# Shaping a nanobody against a probable inosine/xanthosine triphosphatase

We start with a 112-residue nanobody that meets its target, a probable inosine/xanthosine triphosphatase, with its three CDR loops and part of its framework. Every structure and binding outcome here comes from computation, and none from measurement.

The target: MKIIVASKNPVKINAVRLGFEQMFPNEHVVDVEGVSVPSGVRDQPLTFDETLTGARNRVDNAQTEYPDADYWVGLEGGVDLHGSDMAVSGWVVARDRDGLEGKSMTNTVYLPPKVAELVAGGMELGEADDIVFGTTNSKQSNGAVGILTGDVLKREEGFMMGVVGALIPHRNSELY

The starting design: EVQLVESGGGLVQAGGSLRLSCVASGIISNLDFMAWYRQPPGNERDWVATIVDDRTSYADSVKGRFTVSRDNAKNTLYLQMNSLEPEDTATYYCWDPDRKIWGQGTLVTVSS

A model of the two together, with the target as the first chain:
């Protein structure tokens, strides 16, 4: 089984590997390769609809550029700006060779008001986190969720659960 | 190649209302992601409001009093300001975060 992940981010690549191993424990050899493809949306998606569009665009672009695979998986993190609240979550989209597509969101958390204000003003979430939390380069690690929960919640686990959810149709193709 | 021009500022009594406009020129097809900032005299610019698609968000100090909207046909962003207070006195700027372009600003003075 060969899987193209439409990201070079190690957290996302490993989340895909773990999610496939959970959903298909009897499959031999999970060859998981991360690739860089554009999302076609803002670097910091500002709605969950834009986030989903980004994840789908990555699947489309990865399939076009790397057509010799069994699965293409897109993962996009984003926020949703709604009144005084700002939520952060991600979308996972998985497509197989037959064109069957599944999708799921990751866990959702709500950001501190000061982080939300900076992001609403145009700052990327990782940069806003660094400013408010007094850290550097946090966007490649566990991010705001890790800091805010003392590493109880991890981004990799959230993405892995999204991968599991996105694979529901592929484990149940007679029903979908 | 894109300019943002604010207008509608002026002197208003406390409790009054103003509507600010921000007209975009150049190659802007829509105003999908725009923000308003204000700079009180002698202070830094503060975030006021943001519009993204059909979403809006406001600073706590202006919630319920200010409304951001846009008219893409006119390439114009609006800020309706009601129940104005002397603390709202500032130069108001529109901001295009995607293009990183500020407007020139329009002064609002609220007298007590």
């Amino acid at each position: 089984m060969k899987i193209i992940v439409a990201s070079k981010n190690p957290v996302k690549i490993n989340a895909v590997r773990l999610g496939f191993e959970q959903m298909f424990p009897n499959e031999h050899v999970v060859d998981v390769e991360g690739v860089s493809v554009p999302s076609g949306v803002r670097d910091q998606p500002l709605t969950f609809d834009e986030t989903l569009t980004g994840a789908r665009n990555r699947v489309d672009n990865a399939q076009t550029e790397y057509p010799d695979a069994d699965y293409w998986v897109g993962l996009e993190g984003g926020v949703d700006l709604h009144g005084s609240d700002m939520a952060v979550s991600g979308w996972v989209v998985a497509r197989d060779r037959d064109g069957l597509e599944g999708k799921s969101m990751t866990n959702t958390v709500y950001l501190p008001p000061k982080v939300a204000e900076l992001v609403a003003g145009g700052m990327e979430l990782g940069e806003a986190d660094d400013i408010v939390f007094g850290t550097t380069n946090s966007k490649q690690s566990n991010g705001a969720v890790g800091i805010l929960t003392g590493d109880v919640l991890k981004r990799e686990e959230g993405f892995m659960m999204g991968v599991v959810g996105a694979l529901i149709p592929h484990r149940n193709s007679e029903l979908y | 190649e894109v300019q943002l021009v604010e207008s509608g500022g002026g002197l208003v009594q406390a409790g009054g209302s103003l509507r600010l406009s921000c007209v975009a020129s150049g190659i802007i097809s829509n105003l999908d992601f725009m923000a308003w900032y204000r700079q009180p005299p002698g202070n830094e610019r503060d975030w006021v409001a943001t519009i993204v698609d059909d979403r809006t968000s406001y600073a706590d100090s202006v919630k319920g009093r200010f409304t951001v909207s846009r008219d893409n046909a006119k390439n114009t962003l609006y800020l309706q300001m009601n129940s104005l207070e002397p603390e709202d006195t500032a130069t108001y700027y529109c901001w295009d975060p995607d293009r990183k372009i500020w407007g020139q600003g329009t002064l609002v003075t609220v007298s007590s």

Numbering runs sequentially along each chain, without an antibody scheme.

On one side of the site, the target has a helix, Ala116 to Gly121, followed by Gly122. The binder's Trp47 and Thr50 lie against it, Tyr37, Thr50 and Trp95 hydrogen-bond to its backbone, and Pro97 rests on Gly122. On another side, the binder's CDR2 follows the target's strand and loop around Asp80 to Ser84, with Arg55 forming a salt bridge to Asp80. The binder's Phe33 touches the target's Arg42, Leu46 and Gly122, and its Asp98 pairs with that arginine.

Each mutant is built on the best design so far, which we call the working design, and compared with it. Swaps are always in the binder.

## Facing the end of the helix

Incorporating p.Thr50Asn is predicted to reduce affinity. Threonine hydrogen-bonds to the backbone of the target's Ala120 and also nestles against that residue. Asparagine can donate a hydrogen bond too, but it lacks the methyl group, and the mutant cannot be placed reliably. Polarity alone seems insufficient, so we keep Thr50.

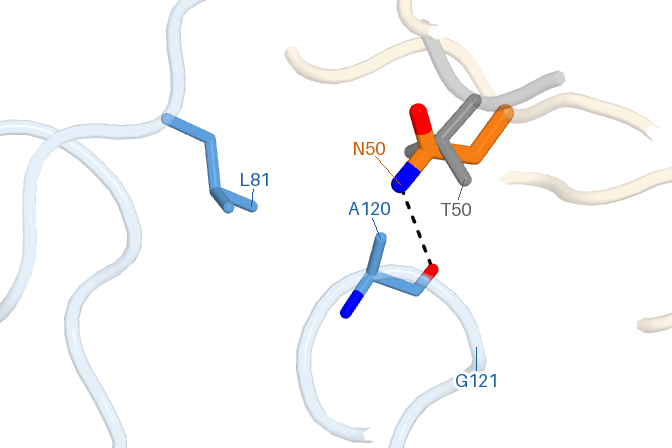
The p.Thr50Asn swap near the target's Leu81, Ala120 and Gly121, with the old side chain gray, the new one orange and target residues blue. These views use one predicted model apiece and draw its polar contacts as dashes; the description keeps to bonds found in a majority of the models.

Next is mutant p.Phe33Asp + p.Thr50Asp + p.Asp98Ser, and its modelled binding is greatly diminished. It gives up the ring against the target's Leu46, the hydroxyl bonded to Ala120 and the charge paired with Arg42, and no dependable pose emerges. Any of these could be responsible, and we keep none of the swaps.

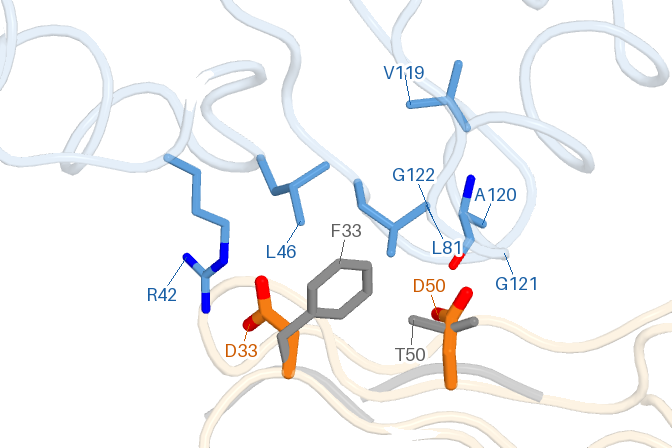
The p.Phe33Asp and p.Thr50Asp swaps, laid onto the earlier pose, with target residues including Arg42, Leu46 and Ala120.

The swap p.Phe33Ile, when placed in the working design, shifts predicted binding sharply for the worse. Phenylalanine spans the target's Arg42, Leu46 and Gly122, while with isoleucine the binder's position becomes uncertain. Both are hydrophobic, so the ring's reach and flat face probably matter. Phe33 stays.

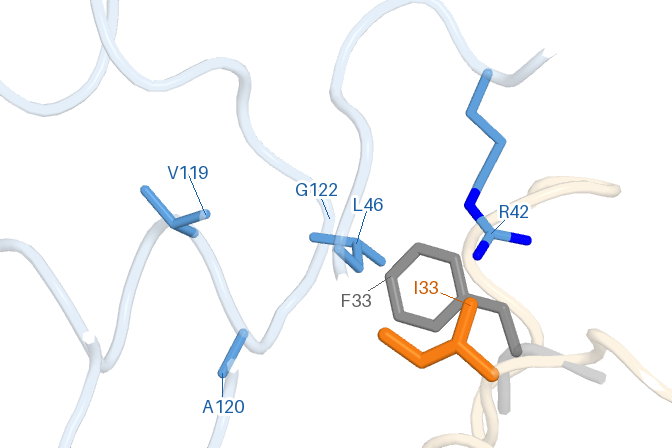
The p.Phe33Ile swap beside the target's Arg42, Leu46 and Gly122.

## CDR2 along the strand and loop

The short version for p.Ser57Trp: better predicted binding. Serine offers a hydrogen bond to the backbone of the target's Gly83, whereas tryptophan reaches across Leu81, Met86, Ala116 and Ala120. The binder's Thr56 loses its backbone bond to Gly83, and its Arg55 settles against the target's Asp80. Covering that nonpolar patch appears to outweigh the lost hydrogen bonds. Trp57 enters the working design.

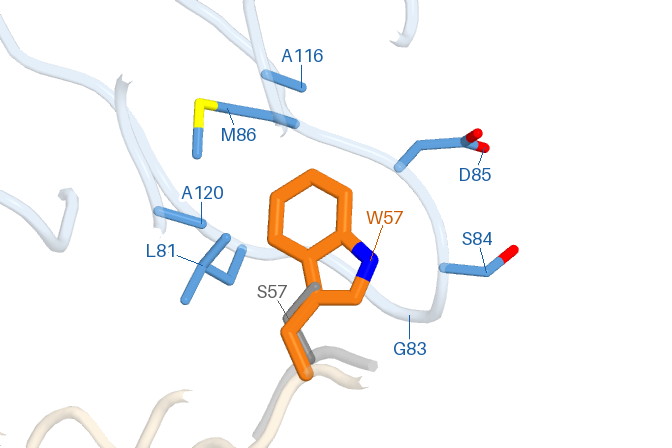
The p.Ser57Trp swap among the target's Leu81, Gly83, Met86, Ala116 and Ala120.

Relative to the working design, p.Thr56Val is predicted to bind better. Thr56 by now has no lasting contact, and valine, with a methyl in place of the hydroxyl, only grazes the target's Leu81. Elsewhere, the binder's Trp57 picks up the target's Leu46, while the salt bridge from Asp98 to the target's Arg42 disappears. These contacts do not clearly explain the gain. We carry Val56 forward.

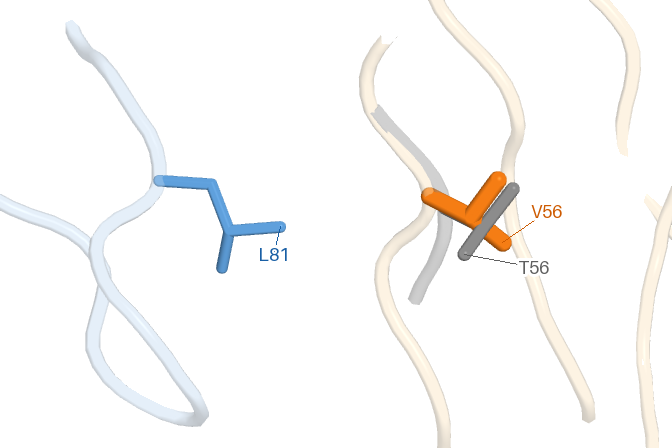
The p.Thr56Val swap next to the target's Leu81.

Adding p.Trp57Val to the binder is expected to make binding much weaker. Tryptophan now covers the target's Leu46, Leu81, Met86 and Ala120, and with valine the model finds no convincing arrangement. Valine is short and branches right beside the backbone, so it may fail to reach the patch or may sit badly in the loop. We hold on to Trp57.

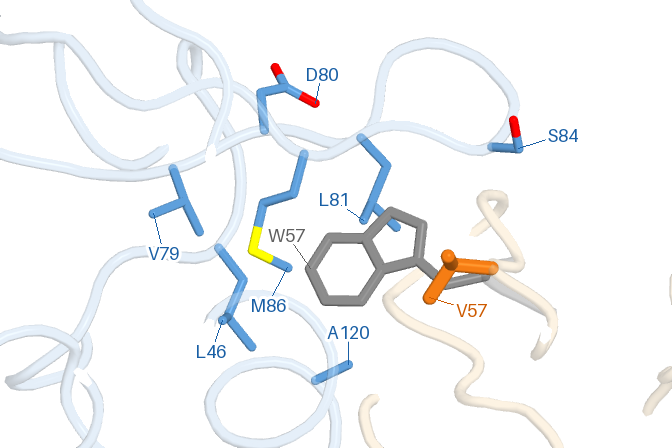
The p.Trp57Val swap with the target's Leu46, Leu81, Met86 and Ala120.

## CDR1 and CDR3 beside the glycines

Incorporating p.Phe33Leu + p.Pro97Asp + p.Asp98Phe is expected to reduce affinity greatly. Leu33 keeps the target's Leu46 but loses Gly122. Asp97 only brushes Gly121 and Gly122, where proline sat snugly, and Phe98 loses even the faint contact with Arg42. The binder's Leu31 gains a backbone hydrogen bond to that arginine, but its Trp57 lets go of the target's Leu46. The loosening around the glycines is a plausible cause, though no single swap can be blamed. We set all three aside.

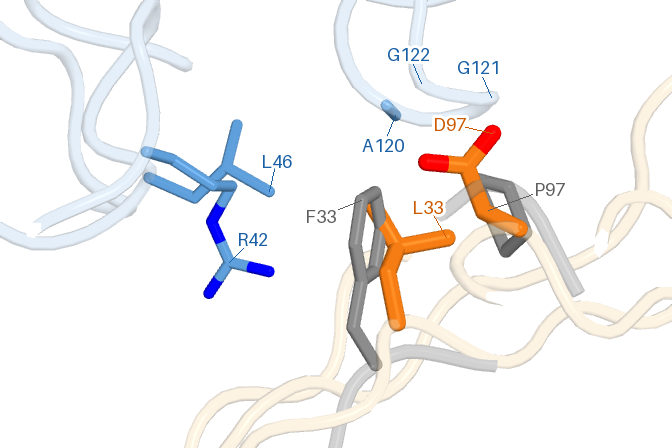
The p.Phe33Leu and p.Pro97Asp swaps near the target's Arg42, Leu46, Gly121 and Gly122.

With mutant p.Pro97Tyr, computed target binding is strongly diminished. Proline lies against the target's Gly121 and Gly122, which have no side chains and so allow a close approach. Tyrosine leaves the complex without a trustworthy pose, perhaps through its bulk, or perhaps because CDR3 loses proline's stiffness. Pro97 remains.

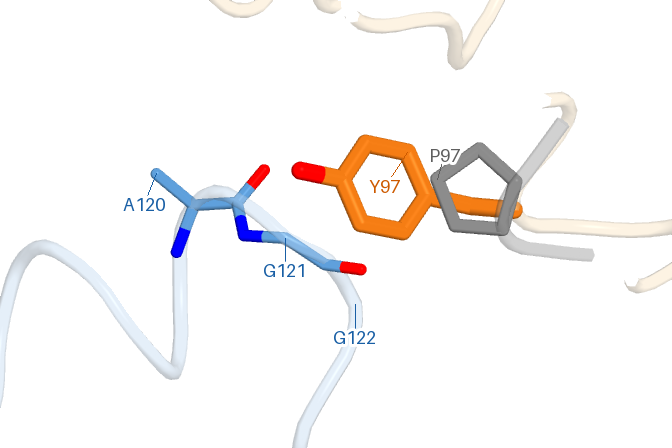
The p.Pro97Tyr swap, laid onto the earlier pose, by the target's Ala120, Gly121 and Gly122.

Placed in the working design, p.Pro97Ser shifts predicted binding very unfavorably. Again, the contact with the target's glycines gives way to an uncertain placement. Serine is small, so bulk cannot be the whole story. The replacements all lack proline's compact, rigid ring, which may both shape the loop and fit this surface. We keep proline.

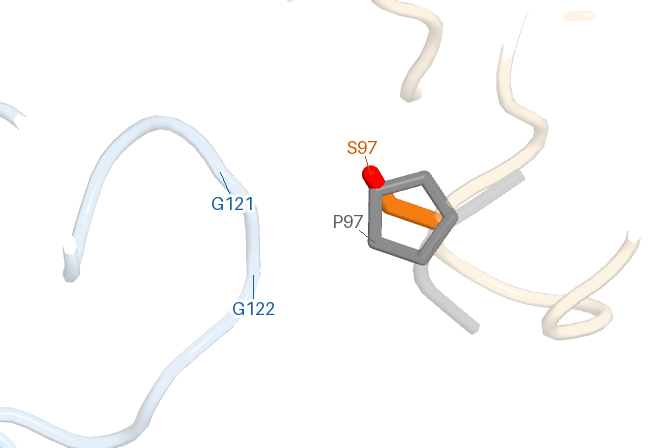
The p.Pro97Ser swap opposite the target's Gly121 and Gly122.

## Around the target's Asp80 and Leu81

The short version for p.Trp57Leu: modelled binding improves. Leucine keeps the target's Leu81 and trades Leu46, Met86 and Ala120 for Ser84 and Asp85. Meanwhile, the binder's Phe33 reaches the target's Ala120, its Val52 reaches Leu81, and its Asp98 regains the salt bridge with Arg42. Leucine is longer than valine and slimmer than tryptophan, so it may cover Leu81 while letting the rest of the binder seat more closely. Leu57 joins the working design.

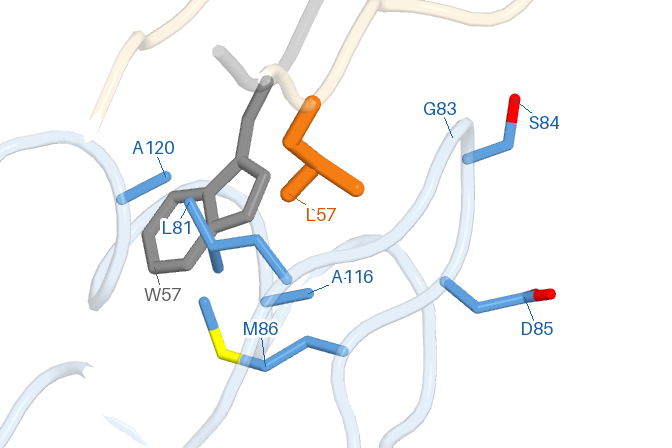
The p.Trp57Leu swap among the target's Leu81, Ser84, Asp85 and Met86.

Relative to the working design, p.Arg55Tyr + p.Val56Ile + p.Asp98Trp is predicted to bind far worse. Arg55 lies along the target's Thr47, Asp80 and Leu81, Val56 skims Gly83, and Asp98 pairs with Arg42. Aromatic rings cannot reproduce the salt bridges to Asp80 and Arg42, and the mutant has no well-defined pose. Losing the charges may be the cause, but the swaps are not separated here. None goes forward.

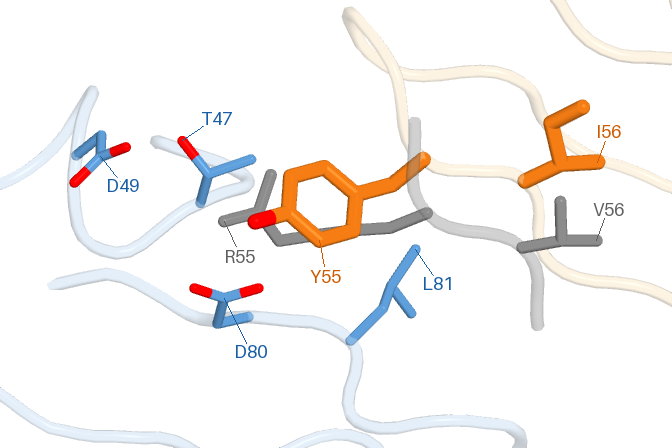
The p.Arg55Tyr and p.Val56Ile swaps near the target's Thr47, Asp49, Asp80 and Leu81.

Adding p.Leu57Asn is expected to make binding weaker. Asparagine is close to leucine in size and still touches the target's Leu81. It hydrogen-bonds to the backbone of Ser84, but gives up leucine's close fit against Ser84 and Asp85. As with serine, a hydrogen bond here seems worth less than well-fitted nonpolar surface. Leu57 stays.

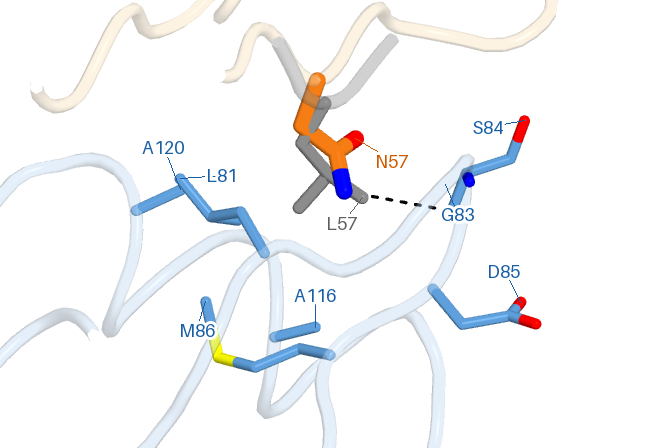
The p.Leu57Asn swap beside the target's Leu81, Ser84 and Asp85.

## Across the helix and its neighboring loops

Incorporating p.Phe33Tyr + p.Arg55Lys + p.Trp95Thr is predicted to boost affinity. Tyr33 keeps a ring on the target's Leu46, reaches Arg42, and hydrogen-bonds to the backbone of Ala120 and Gly122, which phenylalanine only touched. Lys55 loses the target's Thr47 but keeps the salt bridge with Asp80 and the contact with Leu81, adding a hydrogen bond to that leucine's backbone. Thr95 gives up tryptophan's bond to Gly121 and makes no lasting contact, while the binder's Asp98 nestles against the target's Arg42.

Backbone groups at the end of a helix often have hydrogen bonds to spare, so a hydroxyl may suit this spot. Still, the credit belongs to the set, and all three swaps go forward.

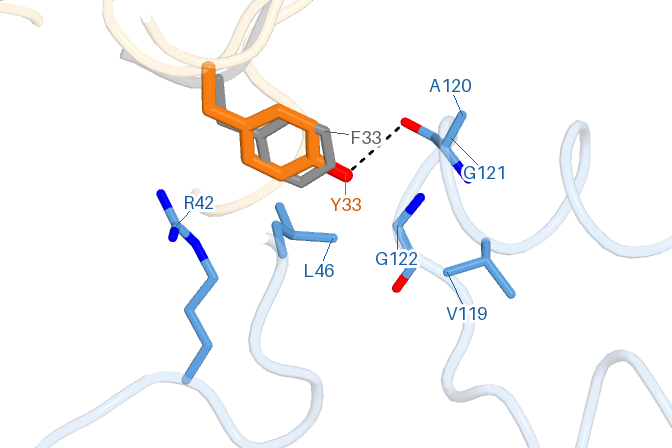
The p.Phe33Tyr swap with the target's Arg42, Leu46, Ala120 and Gly122.

For mutant p.Tyr33Glu, expected binding is severely diminished. Glutamate might in principle pair with the target's Arg42, but it has no ring to cover Leu46 and cannot donate hydrogen bonds to the backbone at Ala120 and Gly122. The model cannot settle on a pose. This again suggests a need for an aromatic side chain, and we retain Tyr33.

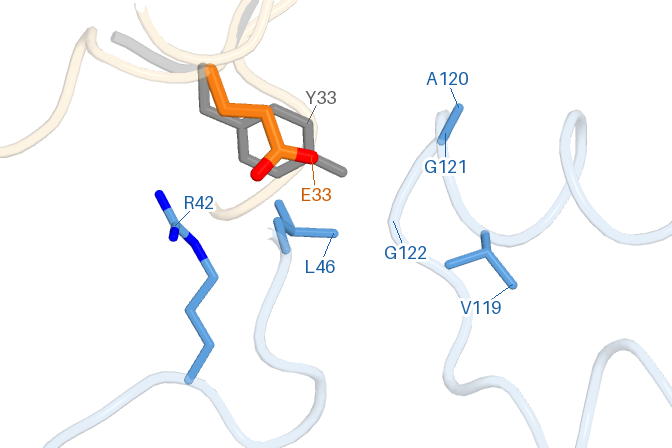
The p.Tyr33Glu swap, laid onto the earlier pose, near the target's Arg42, Leu46, Ala120 and Gly122.

The swap p.Thr50Met, when placed in the working design, moves modelled binding steeply downward. Methionine touches the target's Ala120 and extends to Leu81, but the hydrogen bond to the Ala120 backbone is gone. The binder's Val52 also loses its contact with Leu81. The extra reach apparently cannot make up for these losses, so Thr50 stays.

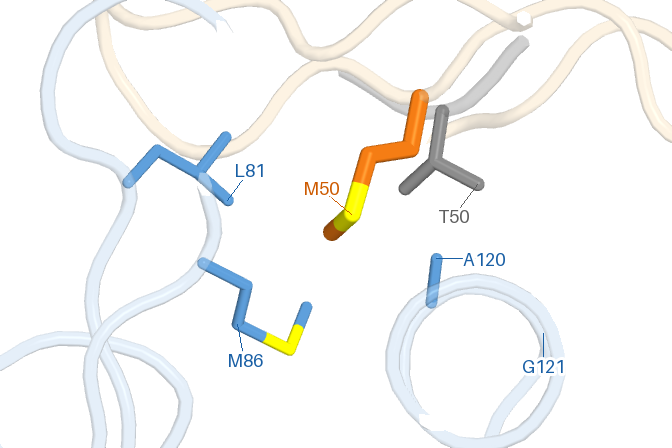
The p.Thr50Met swap among the target's Leu81, Met86, Ala120 and Gly121.

The short version for p.Leu57Asn, now alongside Tyr33, Lys55 and Thr95: much worse predicted binding. Leucine's contacts with the target's Leu81, Ser84 and Asp85 give way to no reliable pose at all. The direction matches what we saw earlier, though the contacts do not explain the larger drop. We keep Leu57.

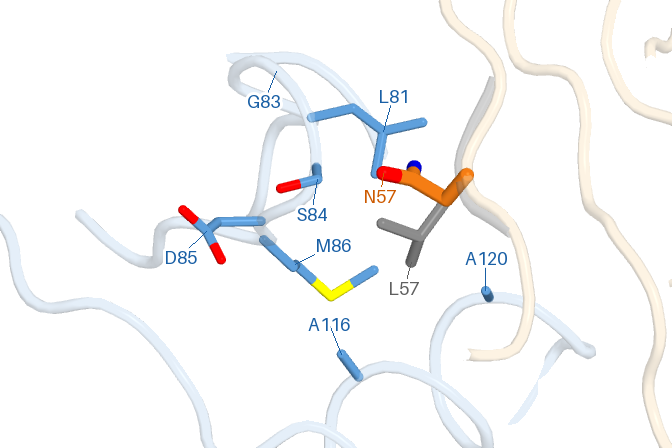
The p.Leu57Asn swap, laid onto the earlier pose, by the target's Leu81, Ser84 and Asp85.

Relative to the working design, p.Thr50Ile is expected to bind much more weakly. Isoleucine branches like threonine and still rests on the target's Ala120, but it cannot make the hydrogen bond. The binder's Leu57 also slips off the target's Asp85, and its Asp98 fits less closely against Arg42. Taken with asparagine and methionine, this suggests that the position needs threonine's compact shape and hydroxyl together. Thr50 remains.

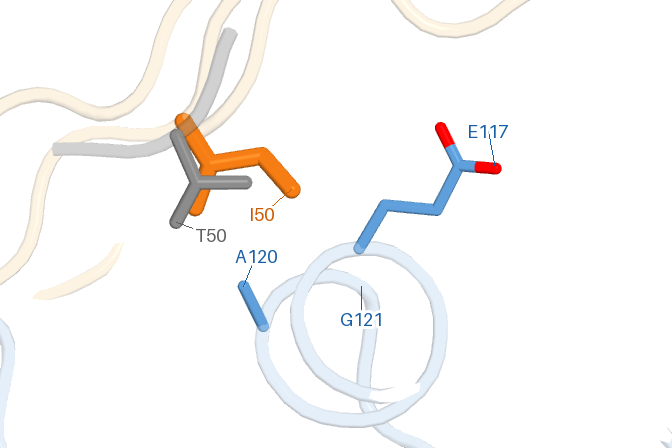
The p.Thr50Ile swap against the target's Glu117, Ala120 and Gly121.

## The whole interface

Compared with the start, the best design overall carries p.Phe33Tyr + p.Arg55Lys + p.Thr56Val + p.Ser57Leu + p.Trp95Thr, with position 57 reaching leucine by way of tryptophan. It is predicted to bind far better than the starting design, and its interface is modelled with confidence.

Its sequence: EVQLVESGGGLVQAGGSLRLSCVASGIISNLDYMAWYRQPPGNERDWVATIVDDKVLYADSVKGRFTVSRDNAKNTLYLQMNSLEPEDTATYYCTDPDRKIWGQGTLVTVSS

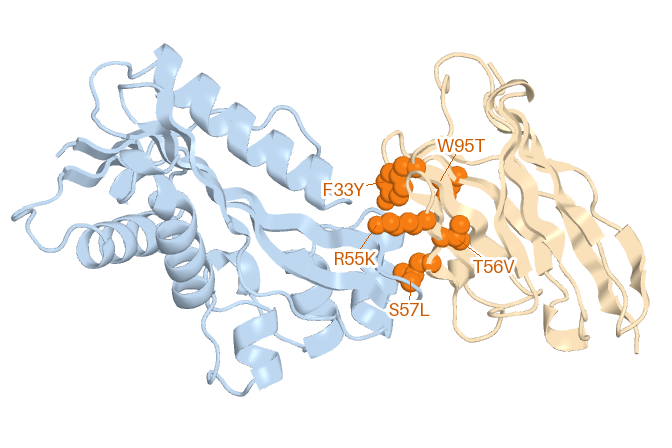
The final complex, with the target pale blue, the binder pale orange and the side chains that differ from the start as orange spheres.

So what does this target want? At the end of its helix, the predictions favor side chains that combine a close fit with hydrogen bonds to the backbone. That means threonine at binder position 50 and an aromatic ring at 33, with tyrosine in the best design. The binder's Trp47 also lies against this helix.

Around the target's Leu81, they favor nonpolar cover with enough reach, with leucine ahead of tryptophan at binder position 57. The binder's Val52 supports this patch, its Lys63 rests on the target's Ser84, and valine is preferred to threonine at 56. A positive side chain at binder position 55 faces the target's Asp80, and Asp98 faces its Arg42. Neither is changed alone, and one predicted gain comes despite losing the Arg42 bridge, so the case for these charges is less firm.

The predictions argue against aliphatic or acidic side chains at binder position 33, against replacing Thr50, and against valine or small polar residues at 57. They also favor keeping Pro97, although it is not among the main contacts of the final interface.